Mutating a nanobody against phosphoglucomutase

The target is phosphoglucomutase from Eubacteriales: MFVEKLNKKPSGVYIIEEEKDIVNGIWEGFLDHDNVNHQSISIYTEPKFTGEKVDNYFISTPSETPWKTHLKVFSKSEKIYIVYETTGDQVEAEDINSINQRFDDYRENGVIDGGYFIRDGDM

The starting nanobody, numbered sequentially along its chain, is: QVQLQESGGGLVQAGGSLRLSCAASGNTFSIFIMGWYRQAPGKEREFVAGILSTLTNYADSVKGRFTISRDNAKNTVYLQMNSLKPEDTAVYYCAATLYGDPGQYWGQGTQVTVSS

The predicted pose of the binder on its target:
């Protein structure tokens, strides 16, 4: 599923909540957005900062992509809700390449993945 | 690392209003999320309202009647409770989540009693 990127804010932050499924007592993966304030990460067992606070987790950042945030979270709950602050996302080369591929797909098939498109000659 | 003290509880008639206050002291610059919970006799503690920056959340049972707000200059969070009902009778607790701290901090509670 495509996660819509967040424009960088010149001041202030976005506040994001992500729902994750715990499988065999663990959720492990990357947060959906970049440039996360690691100190703002707060994990709960119910949405919108409710339920029990989850305190058993580890944060890491890949050296090659320091704007990304990886978490490994341990919980008895079936779901967790991760709240954090971000200043917005990094634009990467793959983002540009994906846009080009979607346009190439349209030219070949007349359909753009994930959206409506007005065909040539109707405009 | 923070201390929380609730105040403003008391006895009020149904339909009335109360304003609860939670004063924070200690490492207050680290406070990220503040909230109110309540516990009625014989029941588990339940979420009432929370505030993170300008974002607010409410339990369904209090939406439209209760309002949470925060005064950063006073390190105080408020719960304005309007149109009170006997089922709102409980001990109300303030809670805080701090930046960089996975734990949660609690006040000692204030009693709210709503008579019919």
């Amino acid at each position: 599923m495509f996660v819509e990127k967040l424009n960088k804010k010149p001041s202030g932050v976005y506040i994001i909540e992500e729902e994750k499924d715990i499988v065999n007592g663990i959720w492990e993966g990357f947060l959906d957005h970049d440039n996360v304030n690691h100190q703002s990460i707060s994990i709960y067992t119910e949405p919108k900062f409710t339920g029990e606070k989850v305190d058993n987790y580890f944060i890491s950042t890949p050296s090659e992509t320091p704007w990304k945030t990886h978490l490994k979270v341990f919980s008895k709950s079936e779901k967790i809700y991760i709240v954090y602050e971000t200043t917005g996302d990094q634009v990467e080369a793959e983002d540009i390449n994906s846009i080009n591929q979607r346009f190439d797909d349209y030219r070949e098939n007349g359909v753009i993945d994930g959206g409506y498109f007005i065909r040539d000659g109707d405009m | 690392q923070v201390q929380l003290q609730e105040s403003g509880g008391g006895l009020v008639q149904a339909g009335g209003s109360l304003r609860l206050s939670c004063a924070a002291s200690g490492n207050t610059f680290s406070i990220f999320i503040m909230g109110w919970y309540r516990q009625a006799p014989g029941k588990e503690r339940e979420f009432v309202a929370g505030i993170l920056s300008t974002l607010t959340n409410y339990a369904d049972s209090v939406k439209g009647r209760f309002t949470i707000s925060r005064d950063n200059a006073k390190n105080t969070v408020y719960l304005q409770m309007n149109s009170l009902k006997p089922e709102d009778t409980a001990v109300y607790y303030c809670a805080a989540t701090l930046y960089g701290d996975p734990g949660q901090y609690w006040g000692q509670g204030t009693q709210v009693t709503v008579s019919s």

All structures and binding outcomes here are computed, and none has been measured.

True or false: p.Thr97Asp, p.Tyr99Pro and p.Gln104Met, all in the nanobody's CDR3, strengthen predicted binding? Thr97 hydrogen-bonds to target Tyr44 and rests against Lys53, Tyr99 lies against target Gln39 and Ser40 and hydrogen-bonds to Glu85, and Gln104 grazes target Lys53.

True, predicted binding improves greatly, and this mutant becomes the incumbent, the design on which further mutations are made. Asp97 hydrogen-bonds to target Ser42 and Tyr44 and forms a salt bridge with Lys53. Pro99 keeps target Gln39 and Ser40 but gives up Glu85, while Met104 settles against target Tyr44 and Lys53. The loop's backbone hydrogen bonds also rearrange. Pairing the lysine's charge plausibly helps, though no single mutation can take the credit.

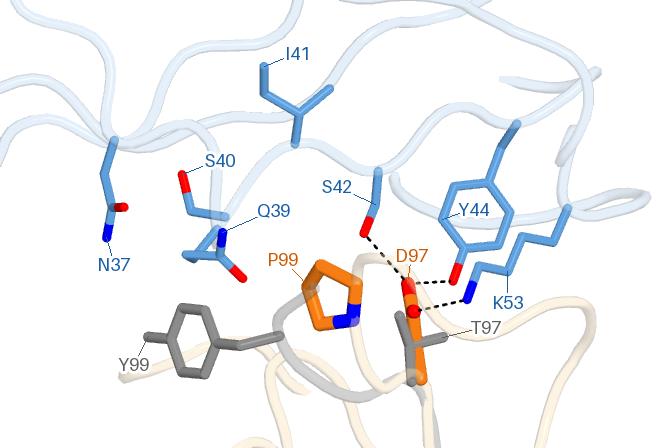
Mutations p.Tyr99Pro and p.Thr97Asp, with old side chains gray, new ones orange, and target residues including Gln39, Ser42, Tyr44 and Lys53 blue. Dashes in these pictures mark polar contacts in a single prediction; the text counts only contacts that most of the models share.

Judge the p.Phe32Tyr, p.Leu52Ala and p.Asp97Glu mutant: does predicted binding drop? In CDR1, Phe32 covers target Ser40, Ser42, Val83 and Glu85. In CDR2, Leu52 meets target Ile15 and Phe49, while CDR3's Asp97 holds the salt bridge.

Yes, it drops sharply in the prediction, and the incumbent stays. No reliable binding pose emerges. Alanine probably leaves a hydrophobic gap, and glutamate, despite keeping the charge, may reach too far.

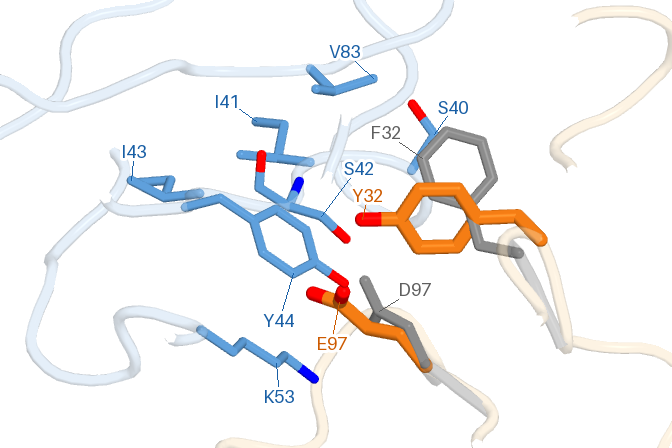
Mutations p.Phe32Tyr and p.Asp97Glu, overlaid on the incumbent's pose near target Ser42, Lys53 and Val83.

Compared with the incumbent, do p.Ser53Asn, p.Leu98Arg and p.Gly103Ala improve predicted binding? The nanobody's Ser53 brushes target Ile15. Leu98 and Gly103 make backbone hydrogen bonds to target Lys53, and Gly103 also to target Asp55.

No, predicted binding declines steeply, and the mutant cannot be placed with confidence. Arginine may be repelled by target Lys53, and even a methyl group at position 103 could disturb a backbone shape that glycine permits.

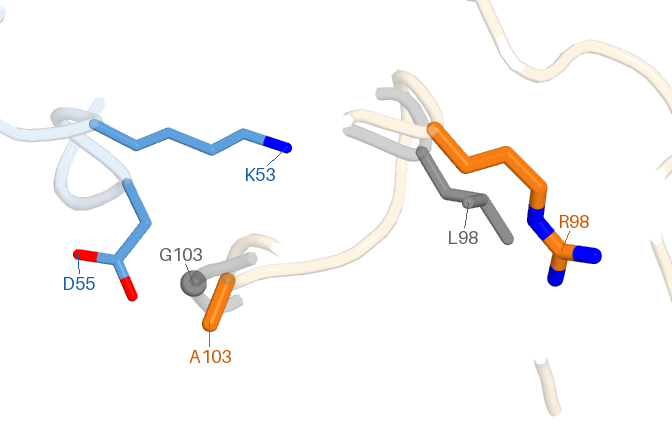
Mutations p.Gly103Ala and p.Leu98Arg with target Lys53 and Asp55.

True or false: p.Gly50Leu, p.Leu55Val and p.Asp97Ser strengthen predicted binding? Gly50 just reaches target Phe49, Leu55 leans on target Ile15, and Asp97 links target Ser42, Tyr44 and Lys53.

False; modelled binding gets much weaker, with no dependable pose. Serine cannot supply a salt bridge, and leucine may not fit the space that glycine leaves beside target Phe49.

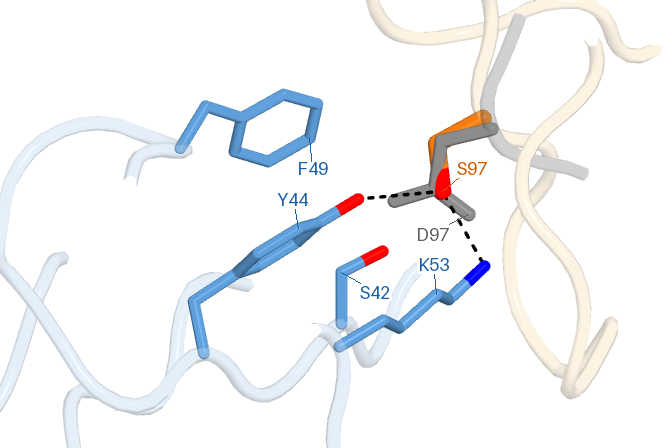
Mutation p.Asp97Ser with target Ser42, Tyr44, Phe49 and Lys53.

Judge p.Leu52Ile, p.Leu98Val and p.Pro99Ile together: does predicted binding drop? Leu52 sits against target Ile15 and Phe49, Leu98 bonds through its backbone to target Lys53, and Pro99 rests on target Gln39 and Ser40.

Yes, it is predicted to drop a long way. Ile52 and Ile99 keep their predecessors' partners, but Val98 makes no lasting contact. Losing proline's rigidity may loosen the loop and cost the neighbouring backbone bond, so valine itself need not be at fault.

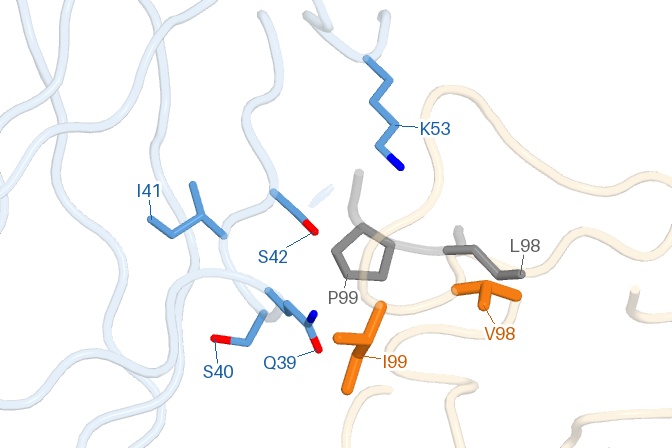
Mutations p.Pro99Ile and p.Leu98Val with target Gln39, Ser40 and Lys53.

Does the mutant carrying p.Asn57Ser, p.Gly103Phe and p.Met104Ile improve on the incumbent's predicted binding? Asn57 hydrogen-bonds to the backbone of target Lys48 and touches Phe49. Gly103 bonds to target Lys53 and Asp55, and Met104 lies along target Tyr44 and Lys53.

No, computed binding is far poorer, and no convincing complex forms. Serine may be too short to reach the target backbone, while a phenyl ring at position 103 could crowd the loop.

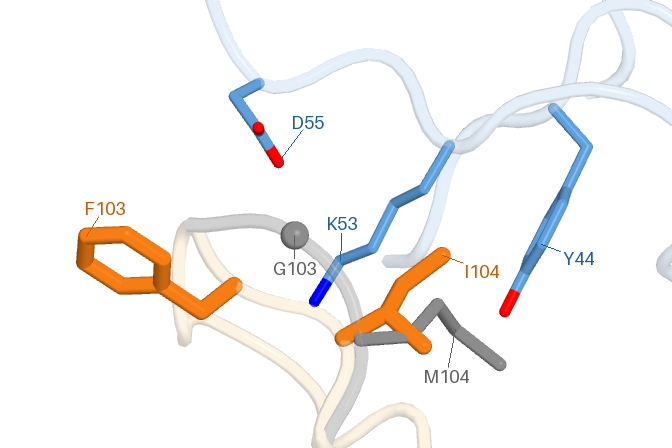
Mutations p.Gly103Phe and p.Met104Ile, overlaid on the incumbent's pose near target Tyr44, Lys53 and Asp55.

True or false: p.Gly50Ser, p.Ser53Gly and p.Leu98Asn strengthen predicted binding? Gly50 and Ser53 lightly touch target Phe49 and Ile15 respectively, and Leu98 has its backbone bond to target Lys53.

False; predicted binding weakens greatly. Ser50 only skims target Lys48 and Phe49, Gly53 has no consistent partner, and Asn98 merely grazes target Lys53. Elsewhere, Phe32 loses its packing against target Ser40 and Ser42, as does Leu55 against target Ile15, suggesting that the nanobody sits less snugly overall.

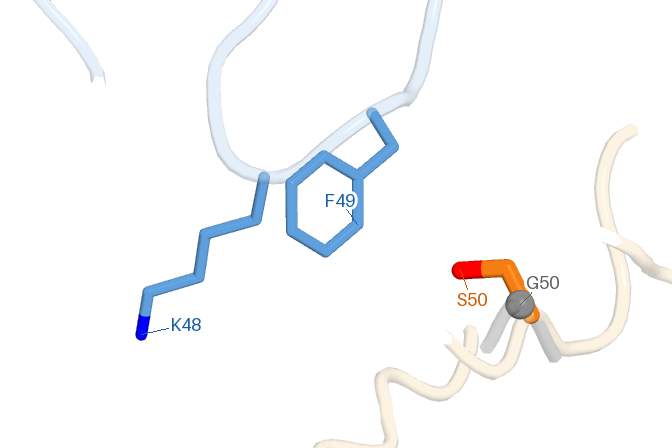
Mutation p.Gly50Ser with target Lys48 and Phe49.

Judge the p.Ile33Met, p.Asp97Thr and p.Pro99Tyr mutant: does predicted binding drop? Ile33 nestles against target Tyr44 and Phe49, Asp97 pairs with target Lys53, and Pro99 meets target Gln39 and Ser40.

Yes, modelled binding drops heavily, leaving the pose uncertain. Positions 97 and 99 return to their starting residues, which probably undoes much of the earlier gain. The effect of Met33 cannot be separated from theirs.

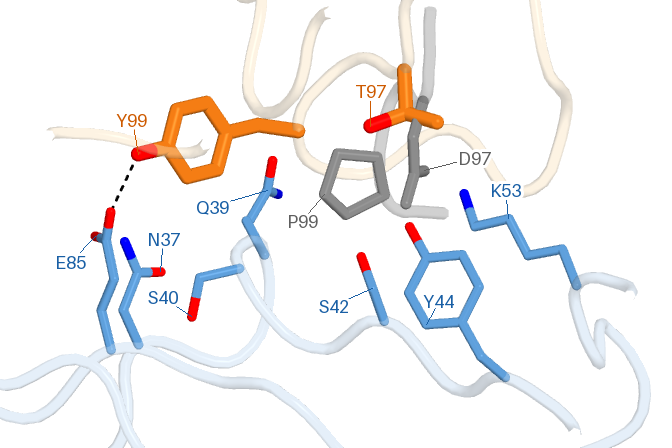
Mutations p.Pro99Tyr and p.Asp97Thr with target Gln39, Tyr44, Lys53 and Glu85.

Against the incumbent, do p.Asp97Thr, p.Pro99Arg and p.Met104Gln improve predicted binding? Asp97 and Met104 both engage target Tyr44 and Lys53, and Pro99 lies on target Gln39 and Ser40.

No, predicted binding declines greatly. Thr97 keeps the hydrogen bond to target Tyr44 without the salt bridge, and Gln104 makes only glancing contact. Arg99 gains a salt bridge to target Glu85, while the backbone bonds shift back toward their starting pattern. The new charge pair apparently cannot make up for what is lost around target Lys53.

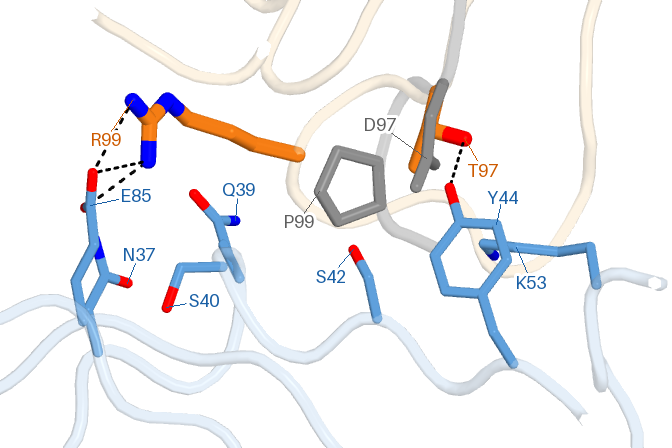
Mutations p.Pro99Arg and p.Asp97Thr with target Gln39, Tyr44, Lys53 and Glu85.

True or false: p.Phe32Leu, p.Leu55Tyr and p.Leu98Ile strengthen predicted binding? Phe32 spans target Ser40, Ser42, Val83 and Glu85, Leu55 touches target Ile15, and Leu98 bonds to target Lys53.

False; predicted binding is essentially unchanged, and the incumbent stays. Leu32 makes only faint contact, Tyr55 still rests on target Ile15, and Ile98 preserves the backbone bond. These positions seem to allow some variety, although a gain and a loss could be cancelling.

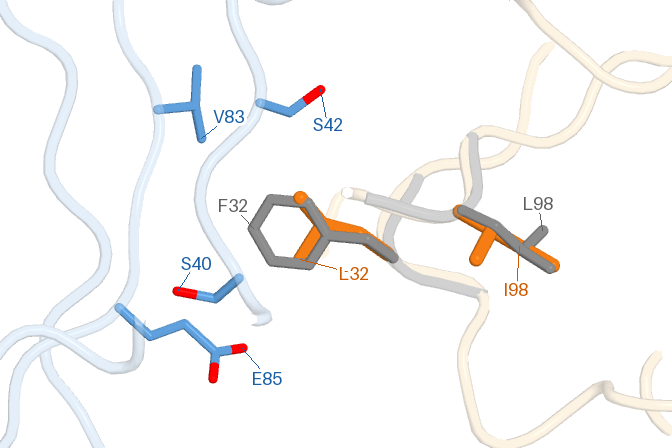
Mutations p.Phe32Leu and p.Leu98Ile with target Ser40, Ser42, Val83 and Glu85.

Judge the p.Thr54Ser, p.Leu98Val and p.Pro102Val mutant: does predicted binding drop? Thr54 has no regular target partner, Leu98 bonds through its backbone to target Lys53, and Pro102 sits against target Asp55.

No, predicted binding climbs, and this mutant becomes the incumbent. Ser54 still lacks a steady partner, Val98 keeps the backbone bond, here with Pro99 beside it, and Val102 stays against target Asp55. These unchanged contacts do not explain the gain, though valine's preference for an extended backbone might suit the loop.

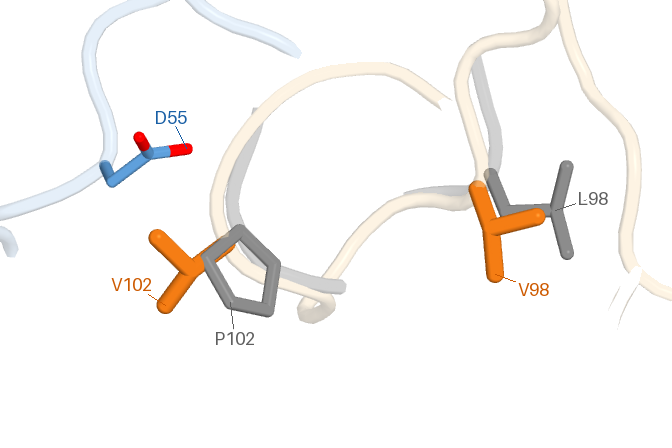
Mutations p.Leu98Val and p.Pro102Val with target Asp55.

Compared with this incumbent, do p.Leu55Ile, p.Pro99Ile and p.Asp101Ser improve predicted binding? Leu55 contacts target Ile15, Pro99 contacts target Gln39 and Ser40, and Asp101 makes a backbone hydrogen bond to target Lys53.

No, computed binding declines sharply, and no trustworthy pose is found. Isoleucine at position 99 again accompanies a large loss, consistent with proline shaping the loop, but either other mutation could contribute.

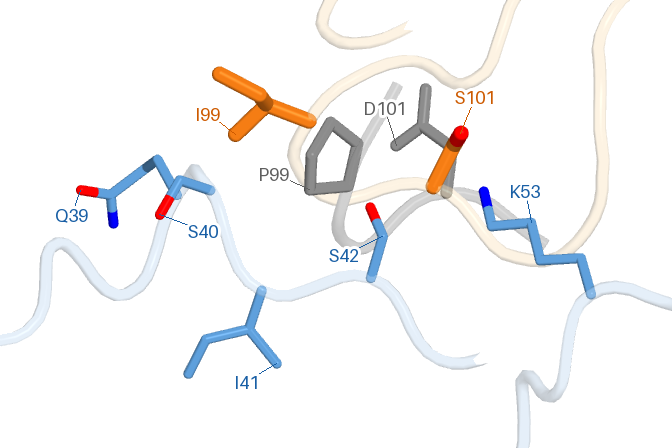
Mutations p.Pro99Ile and p.Asp101Ser, overlaid on the incumbent's pose near target Gln39, Ser40 and Lys53.

True or false: p.Asn57Phe, p.Asp97His and p.Pro99Trp strengthen predicted binding? Asn57 bonds to the backbone of target Lys48, Asp97 to target Ser42, Tyr44 and Lys53, and Pro99 abuts target Gln39 and Ser40.

False; binding is expected to be far weaker, and the placement is unresolved. Phenylalanine has no side-chain hydrogen-bond donor, histidine lacks the negative charge, and the added bulk may crowd the interface.

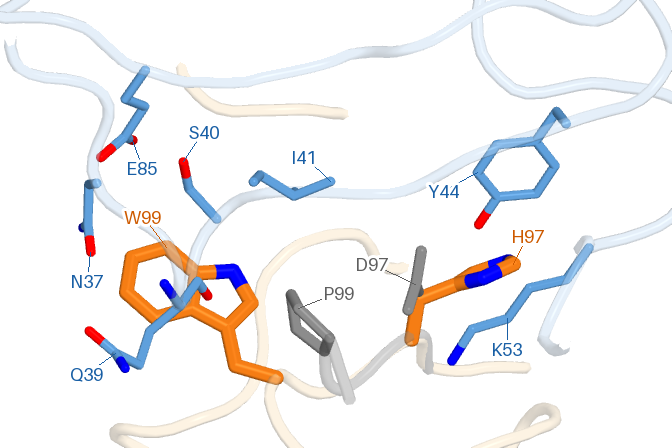
Mutations p.Pro99Trp and p.Asp97His, overlaid on the incumbent's pose near target Gln39, Tyr44 and Lys53.

Judge p.Phe32Leu, p.Val98Asp and p.Met104Phe together: does predicted binding drop? Phe32 covers the target patch around Ser42 and Val83. Val98 bonds to target Lys53, against which Met104 also rests.

Yes, predicted binding drops steeply, without a credible pose. Leu32 is tolerated in an earlier mutant, so suspicion falls more on the charge at position 98 or the stiff ring replacing flexible methionine.

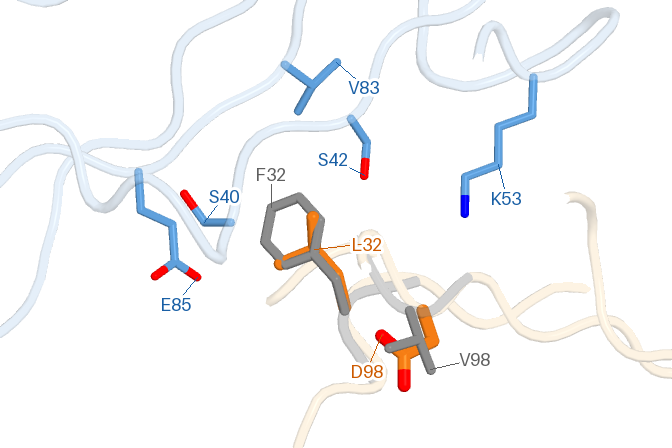
Mutations p.Phe32Leu and p.Val98Asp with target Ser42, Lys53, Val83 and Glu85.

Do p.Gly50Phe, p.Asp97Lys and p.Val102Ser improve on the incumbent's predicted binding? Gly50 skims target Phe49, Asp97 pairs with target Lys53, and Val102 leans on target Asp55.

No, modelled binding is much worse, and the complex is poorly defined. Lysine at position 97 probably repels target Lys53, and a ring at position 50 may collide with target Phe49.

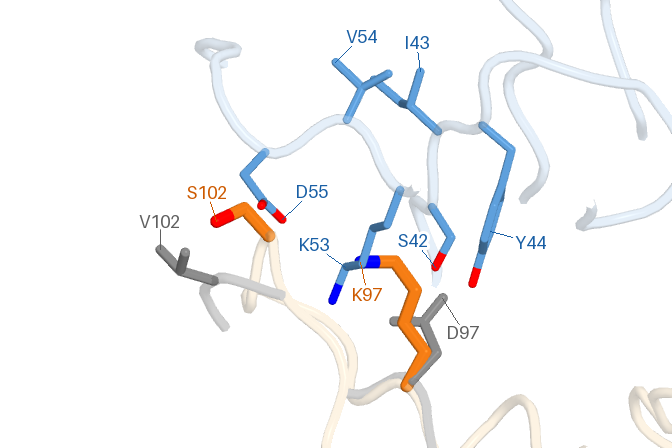
Mutations p.Asp97Lys and p.Val102Ser, overlaid on the incumbent's pose near target Tyr44, Lys53 and Asp55.

True or false: p.Asn57Gln, p.Gly100Ser and p.Gly103Gln strengthen predicted binding? Asn57 engages target Lys48 and Phe49, Gly100 brushes target Tyr57, and Gly103 makes backbone bonds to target Lys53 and Asp55.

False; predicted binding weakens greatly, with no pose firm enough to read. Glutamine may overshoot asparagine's hydrogen bond, and replacing the glycines could strain CDR3.

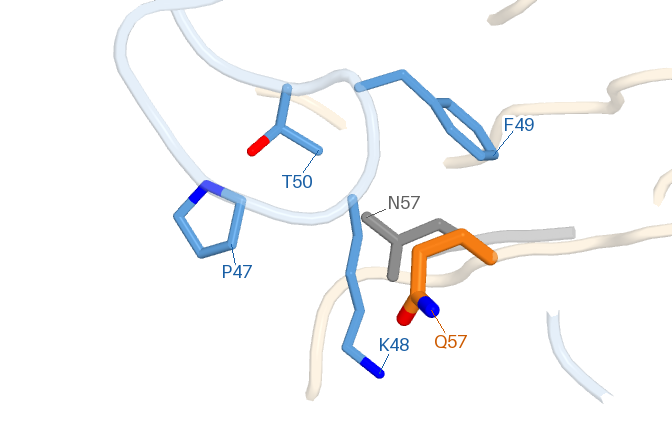
Mutation p.Asn57Gln with target Pro47, Lys48, Phe49 and Thr50.

The best design overall carries p.Thr54Ser, p.Thr97Asp, p.Leu98Val, p.Tyr99Pro, p.Pro102Val and p.Gln104Met. It has a confidently modelled interface and is predicted to bind far better than the starting nanobody.

Its sequence is: QVQLQESGGGLVQAGGSLRLSCAASGNTFSIFIMGWYRQAPGKEREFVAGILSSLTNYADSVKGRFTISRDNAKNTVYLQMNSLKPEDTAVYYCAADVPGDVGMYWGQGTQVTVSS

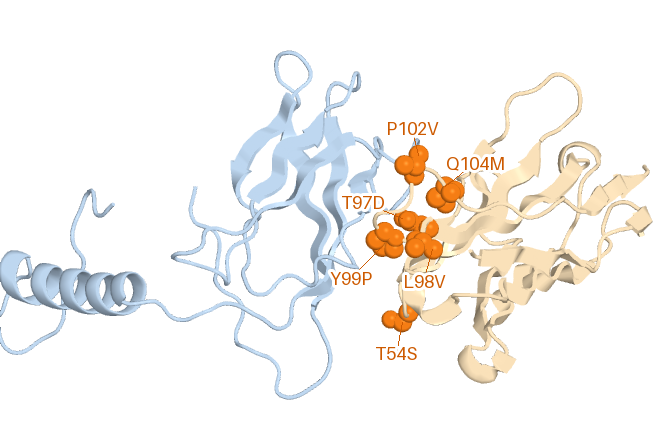
The whole final complex, with the target pale blue, the nanobody pale orange and side chains that differ from the start as orange spheres.

The predictions favor a CDR3 organized around target Lys53. Aspartate at position 97 pairs with that lysine and hydrogen-bonds to target Ser42 and Tyr44. The nanobody's backbone at 98, 101 and 103 also bonds to the lysine, with Met104 alongside. Proline is favored at 99, glycine at 103, and valine at 98 and 102. Outside CDR3, hydrophobic Ile33, Leu52 and Leu55 cover target Tyr44, Phe49 and Ile15 between them, Phe32 lies over the patch around target Val83, framework Phe47 meets target Thr50, and the short amide of Asn57 reaches the backbone of target Lys48.

Because mutations always come in groups here, advice on any single position is an inference. With that caution, the predictions favor keeping Asp97, Pro99 and Asn57, and avoiding added bulk at Gly50 or Gly103 and polar or charged side chains at position 98.